Researcher: The target is general stress protein 26 from Cohnella, or possibly one domain of it: MSDLEKKLTETIGKYKFGAFATVHDGQPSLRYMRVFNDGLTILLATHRDTHKVDELKANPKASLLLGLEGRIWPGEIVEVQGEVAISTDEELKSEVWKGYFEKWLDGPQDPDYVILKLAPTLILYTEKDGEQQTWRPS

The starting binder is a nanobody: EVQLVESGGGLVQPGGSLRLSCAASGFTFSSYFMSWVRQAPGKGLEWIGRISEKSRAKYNPSLQSLVTISRDNSKNTLYLQMNSLRAEDTATYYCARQNFDQRTMDYWGQGTTVTVSS

The two are predicted to dock like this:
């Protein structure tokens, strides 16, 4: 793993929430989501019946924006562009699961609980000092 | 201008059945989970259940045998079927729009009152 990849993995892992974009017939749709990561792969928990899952089945292209937790100006910004695979892997669902999900889902084995795996094709990183770095897969 | 309007409440005898409706407007109904919540006189809010965009429901376990939630996305309408009603089911019943990703019930109707009495 390169120095940039290590830095991005650590930076992405600092943020709990991000703006996640999907596409429906050319129209972007956005929502805030709880964000997890495994290296550079983004993991998002959701219910299989949400509109975003249908959108991703039709068009797997998605974007995620992290870093807008500062009040005046974001200290750093990460934009992830990539493609989403929808996973029902039981070990992955168990690893991502949080207790407060029980308001919406019936535990980590709930058949309605799915993980969105965003595989990055481009990461744009703006550091706190304004320096920008770009990551692409080899 | 999100609006949720409940209807179908009224007086019902114990053991009876009642179907409540919630007419939705001002948003894309088919893109939201919906919930039912009730409040008995002098009591706090009690969650009844929710239904996904594709009609998959989850219920409060204590009420699961008494209630069925359904929706008709073509009519922008949410329903609550209640059976075998008891005096303790006397309450104001609210529908609410639920944002699954943001974990909120962000808009509520005014409620419809159900009274279960002999």
């Amino acid at each position: 793993m390169s120095d940039l990849e290590k830095k991005l993995t650590e930076t992405i892992g600092k943020y709990k929430f991000g703006a996640f974009a999907t596409v429906h017939d050319g129209q972007p749709s956005l929502r805030y989501m709880r964000v997890f990561n495994d290296g550079l792969t983004i993991l998002l928990a959701t219910h299989r019946d949400t509109h975003k899952v249908d959108e991703l089945k039709a068009n797997p292209k998605a974007s995620l924006l992290l870093g807008l937790e500062g009040r005046i100006w974001p200290g750093e910004i990460v934009e992830v562009q990539g493609e989403v695979a929808i996973s029902t892997d039981e070990e992955l669902k168990s690893e991502v699961w949080k207790g407060y999900f029980e308001k919406w889902l019936d535990g980590p084995q709930d058949p309605d609980y799915v993980i969105l795996k965003l595989a990055p094709t481009l990461i744009l990183y703006t550091e706190k000092d304004g320096e920008q770095q770009t990551w692409r897969p080899s | 201008e999100v609006q949720l309007v409940e209807s179908g409440g009224g007086l019902v005898q114990p053991g009876g059945s009642l179907r409540l409706s919630c007419a939705a407007s001002g948003f894309t109904f088919s893109s939201y989970f919906m919930s039912w919540v009730r409040q008995a006189p002098g009591k706090g809010l009690e969650w009844i259940g929710r239904i996904s965009e594709k009609s998959r429901a989850k219920y409060n376990p204590s009420l699961q045998s008494l209630v069925t939630i359904s929706r008709d996305n073509s009519k922008n309408t949410l329903y609550l079927q209640m059976n075998s009603l008891r005096a303790e089911d006397t309450a104001t019943y609210y529908c609410a729009r639920q944002n699954f990703d943001q974990r909120t019930m962000d808009y509520w109707g005014q409620g419809t009152t159900v009274t279960v009495s002999s």

Where do they meet?

Modeller: The site spans the target's R31 to R34, T46 to D54, and a helix and loop around K103 to D106. Numbering is sequential along each chain, not an antibody scheme. All structures and outcomes here are computed predictions, untested by experiment.

Researcher: What does R to P at position 103, in the binder's CDR3, do?

Modeller: R103 rests against target W104. The mutation is predicted to boost binding, so this candidate becomes the incumbent, the design to beat. Proline keeps that contact, and binder D101 gains one with target M33. The rigid ring may steady the loop.

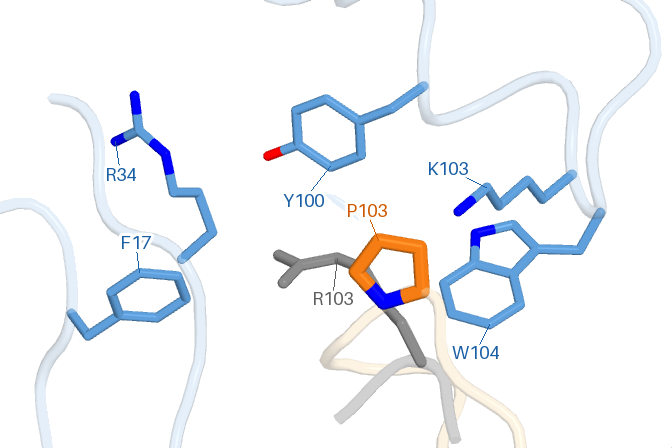
R to P at position 103, with the old side chain gray, the new one orange, and target residues including K103 and W104 blue. The close-ups each come from a single predicted structure, whose polar contacts are dashed; the discussion ignores those that don't recur across predictions.

Researcher: And K to R at position 54, in CDR2?

Modeller: K54 touches target D49 and forms a salt bridge with target D54. Predicted affinity is far lower. The candidate has no reliable docked arrangement, so its contacts are unknown, but positive charge alone is apparently insufficient.

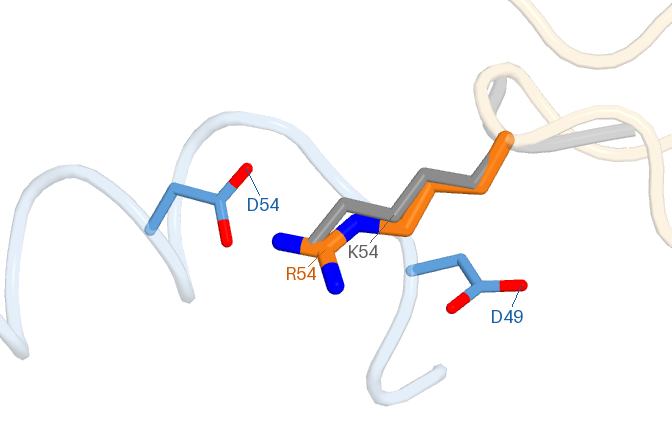
K to R at position 54, overlaid on the earlier design's pose beside target D49 and D54.

Researcher: What about D to G at position 101, in CDR3?

Modeller: D101 touches target M33 and pairs with target K52. Glycine is predicted to diminish binding. It only grazes target Y100 and W104, and contacts shift elsewhere. Losing the salt bridge probably matters, as may a looser backbone.

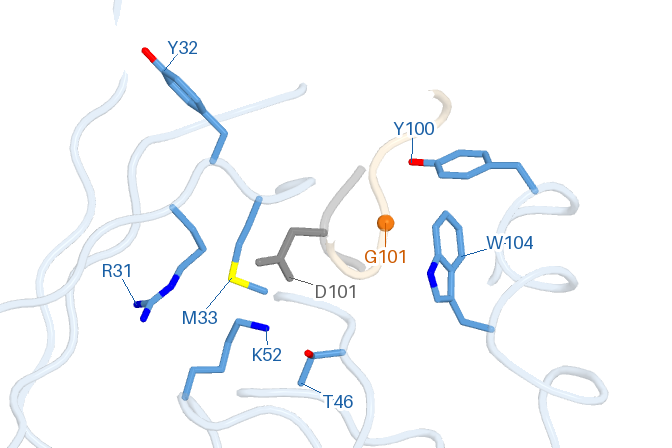
D to G at position 101, with target M33, K52, Y100 and W104.

Researcher: T to V at position 104, in the same loop?

Modeller: Binder T104 makes no lasting contact with the target. Predicted affinity is essentially unchanged, and the incumbent stays. Valine makes none either. Binder R50 gains contact with target W104, and binder K58 a salt bridge with target D112, without evident benefit.

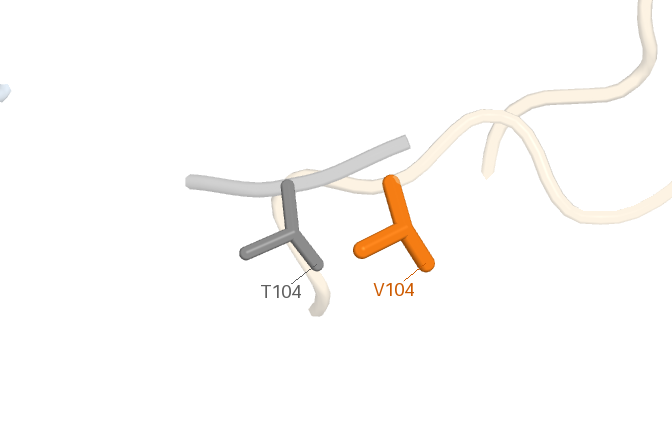
T to V at position 104, with no target residue near enough to draw.

Researcher: How does R to W at position 56, in CDR2, fare?

Modeller: R56 forms a salt bridge with target D49, though it lies near the like charge of target R48. Tryptophan is predicted to diminish binding sharply. No dependable pose emerges; lost charge pairing or added bulk may outweigh any relief from repulsion.

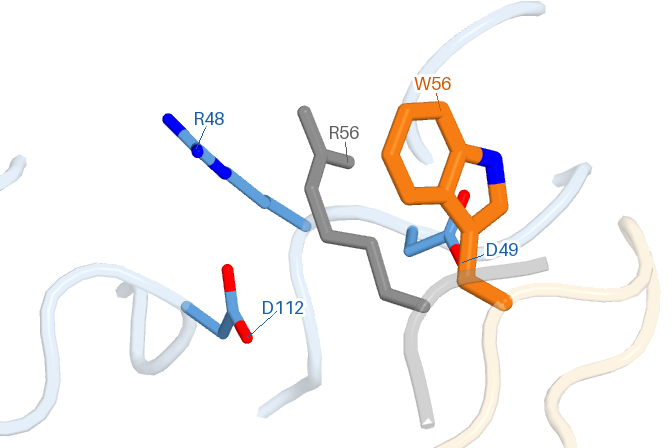
R to W at position 56, with target R48, D49 and D112.

Researcher: And E to I at position 53, also in CDR2?

Modeller: E53 lies against target T50 and H51, hydrogen bonding to the histidine's backbone and side chain. Predicted affinity is lower. Isoleucine touches target D49, T50 and H51, but its hydrocarbon side chain cannot make those bonds, which likely explains the loss.

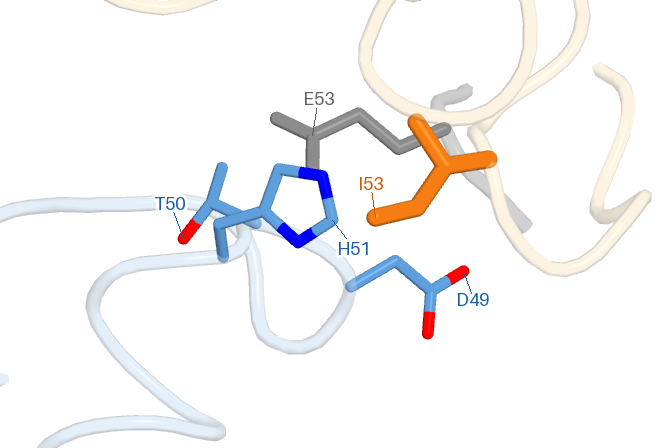
E to I at position 53, beside target D49, T50 and H51.

Researcher: What of K to W at position 54?

Modeller: The lysine sits against target D49 and pairs with target D54. With tryptophan, predicted affinity is much lower, and the binder has no convincing placement. Since arginine also fares badly, this spot may need a slender side chain as well as positive charge.

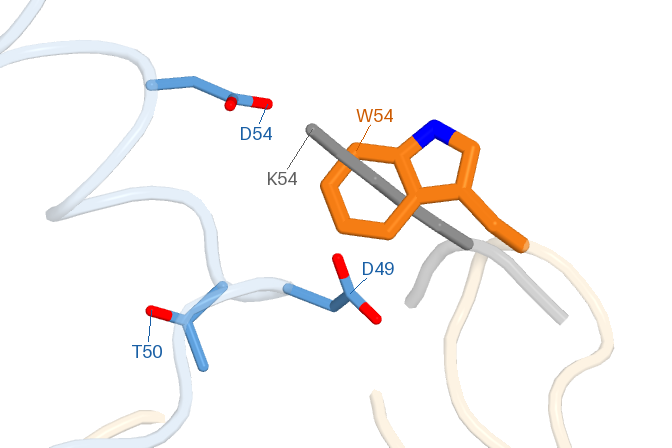
K to W at position 54, near target D49, T50 and D54.

Researcher: F to W at position 100, in CDR3?

Modeller: F100 nestles among target T46, H47, T50, W104 and L105. The mutation is predicted to diminish binding. Tryptophan reaches target A45 but loses T50, suggesting that the larger ring sits differently in a space better suited to phenylalanine.

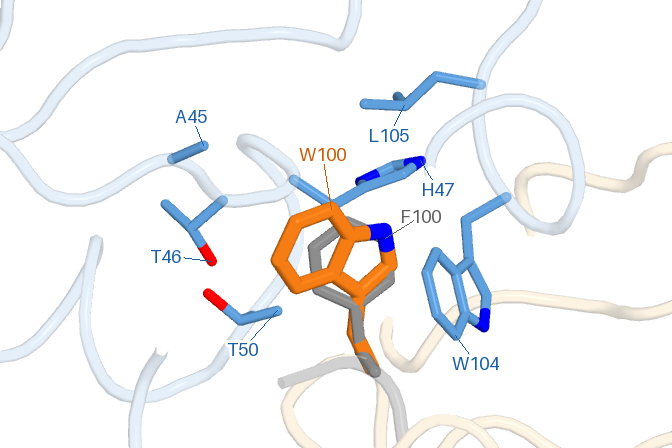
F to W at position 100, among target A45, T46, H47, T50, W104 and L105.

Researcher: What happens with E to H at position 53?

Modeller: The glutamate touches target T50 and hydrogen bonds to target H51. Predicted affinity is far lower with histidine, leaving no trustworthy pose to inspect. Like isoleucine, it may fail to replace the carboxylate's bonds, though the steeper drop is unexplained.

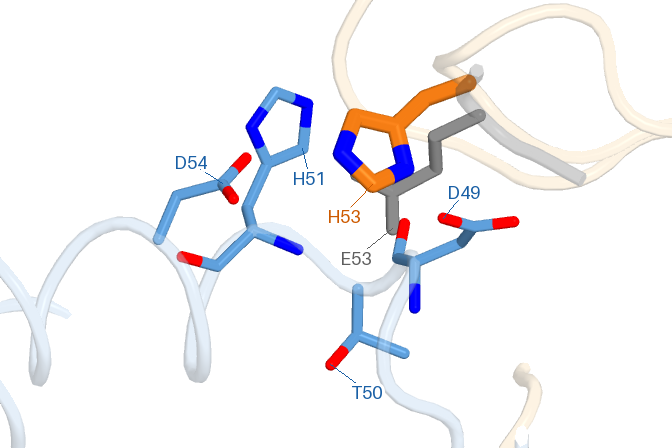
E to H at position 53, with target D49, T50, H51 and D54.

Researcher: And D to E at position 101?

Modeller: The aspartate contacts target M33 and bridges to target K52. Predicted affinity holds about level, so the incumbent remains. Glutamate keeps both partners, touches target R31 and hydrogen bonds to target T46. The preserved charge seems to matter more than the extra contacts.

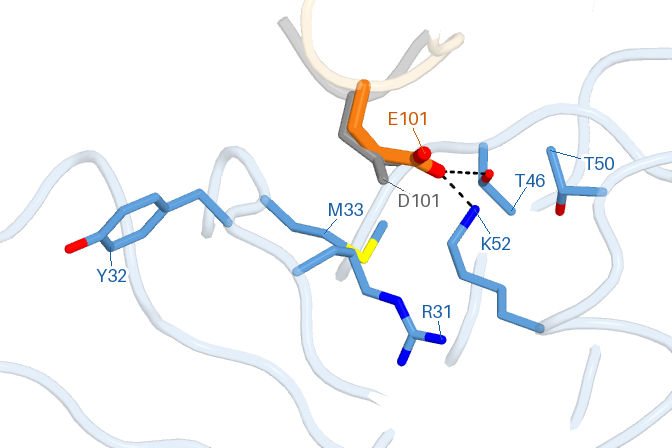
D to E at position 101, with target R31, M33, T46 and K52.

Researcher: S to W at position 52, in CDR2?

Modeller: S52 tucks against target D49 and hydrogen bonds to it. This candidate is predicted to diminish binding greatly, and yields no credible complex. Tryptophan removes the hydroxyl and probably crowds a close approach.

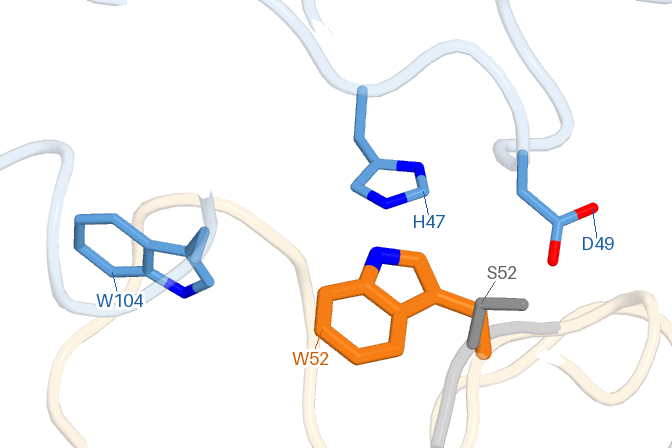
S to W at position 52, with target H47, D49 and W104.

Researcher: How about F to L at position 100?

Modeller: The phenyl ring contacts target T46, H47, T50, W104 and L105. Predicted affinity is lower. Leucine merely brushes target T50 and K52. Together with the tryptophan result, that suggests shape matters beyond being hydrophobic.

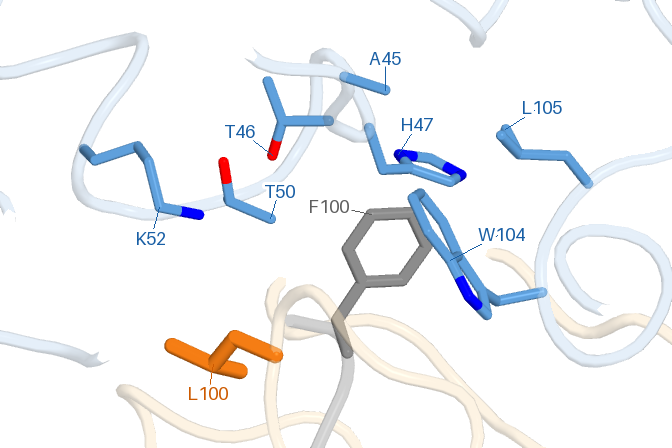
F to L at position 100, with target H47, T50, K52 and W104.

Researcher: R to M at position 50, in CDR2?

Modeller: R50 hydrogen bonds to the backbone of target W104. Predicted affinity is higher, making this the incumbent, with P103 retained. Methionine lies against that tryptophan, and binder K58 now does too. A flexible nonpolar chain may suit the aromatic surface better than a charge that is costly to bury.

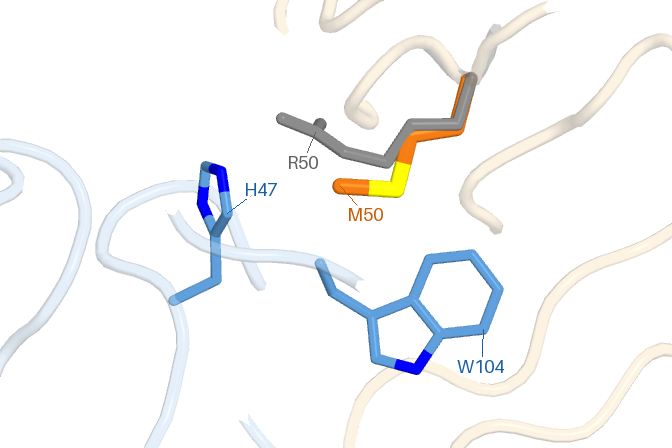
R to M at position 50, beside target H47 and W104.

Researcher: What about Q to L at position 98, in CDR3?

Modeller: Q98 leans on target W104. Leucine is predicted to boost binding greatly and joins the incumbent. It touches the same residue, plausibly giving it a better nonpolar partner than an amide. Binder framework W47 gains contact with target K103, and binder E53 with target H51, while binder R56 and D101 lose their packing against target D49 and M33, respectively.

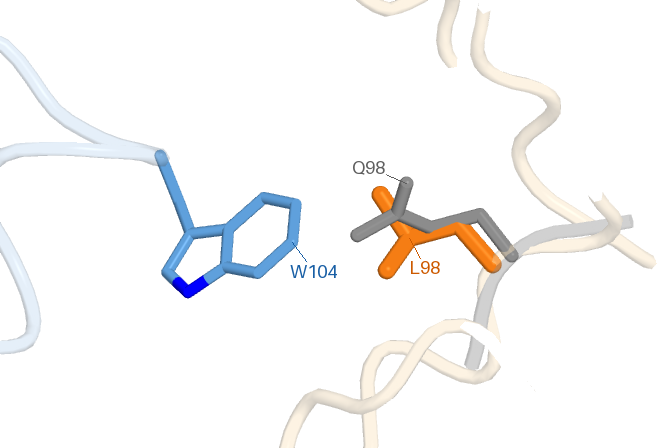
Q to L at position 98, beside target W104.

Researcher: And D to E at position 101 on this incumbent?

Modeller: Here D101 touches target R31 and pairs with target K52. Predicted affinity is lower, so aspartate stays. Glutamate retains both interactions and also presses against that lysine, so the contacts don't explain the drop. A mutation that was neutral earlier can evidently depend on its surroundings.

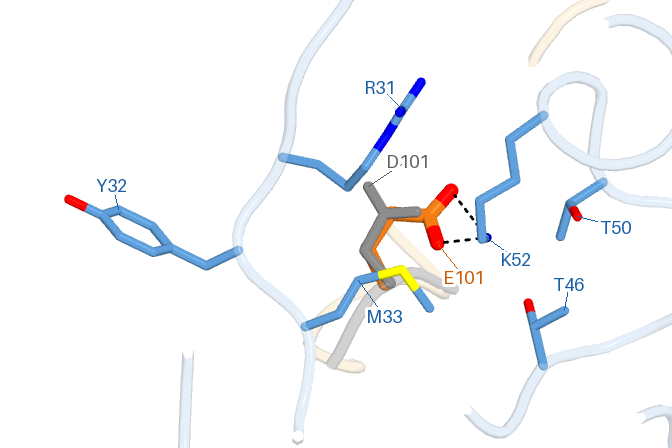
D to E at position 101, with target R31, M33 and K52.

Researcher: P to L at position 103?

Modeller: P103 rests on target W104. Leucine is predicted to diminish binding. It touches target Y100 and W104, but binder M105 loses its contact with that tryptophan. Arginine, proline and leucine all reach target W104, so proline's advantage may lie in shaping the loop.

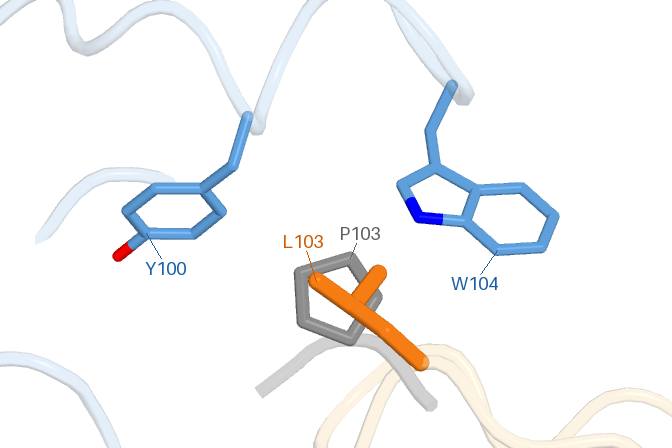
P to L at position 103, beside target Y100 and W104.

Researcher: Which candidate is best overall?

Modeller: The one combining R to P at position 103, R to M at position 50 and Q to L at position 98. Its predicted affinity is far higher than the starting binder's, and its interface is modelled with confidence: EVQLVESGGGLVQPGGSLRLSCAASGFTFSSYFMSWVRQAPGKGLEWIGMISEKSRAKYNPSLQSLVTISRDNSKNTLYLQMNSLRAEDTATYYCARLNFDQPTMDYWGQGTTVTVSS

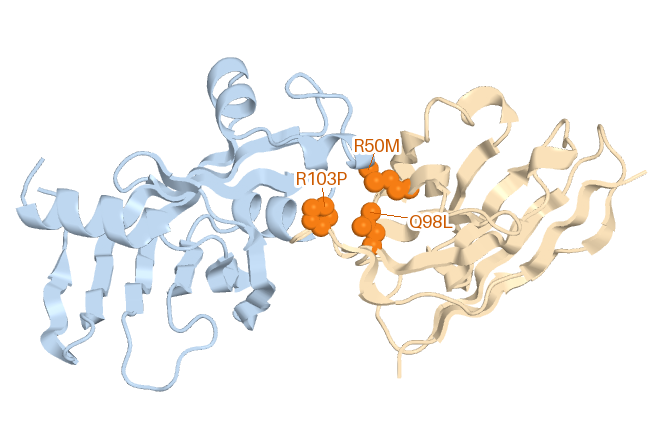
The final complex, with the target pale blue, the binder pale orange, and side chains that differ from the start as orange spheres.

Researcher: So what does this target want from a binder?

Modeller: The predictions favor nonpolar side chains around target W104: binder M50, P103 and especially L98, with F100 preferred over both leucine and tryptophan. The polar contacts call for close matching. Binder S52 offers a small hydroxyl and R56 a positive charge to target D49. Binder E53 hydrogen bonds to target H51, binder K54 pairs with target D54, and binder D101 supplies a short acidic chain for target K52.

They argue against tryptophan at binder positions 52, 54 and 56, and against removing the acids at 53 and 101. Even swaps that preserve charge, as at 54 and 101, can lower predicted affinity.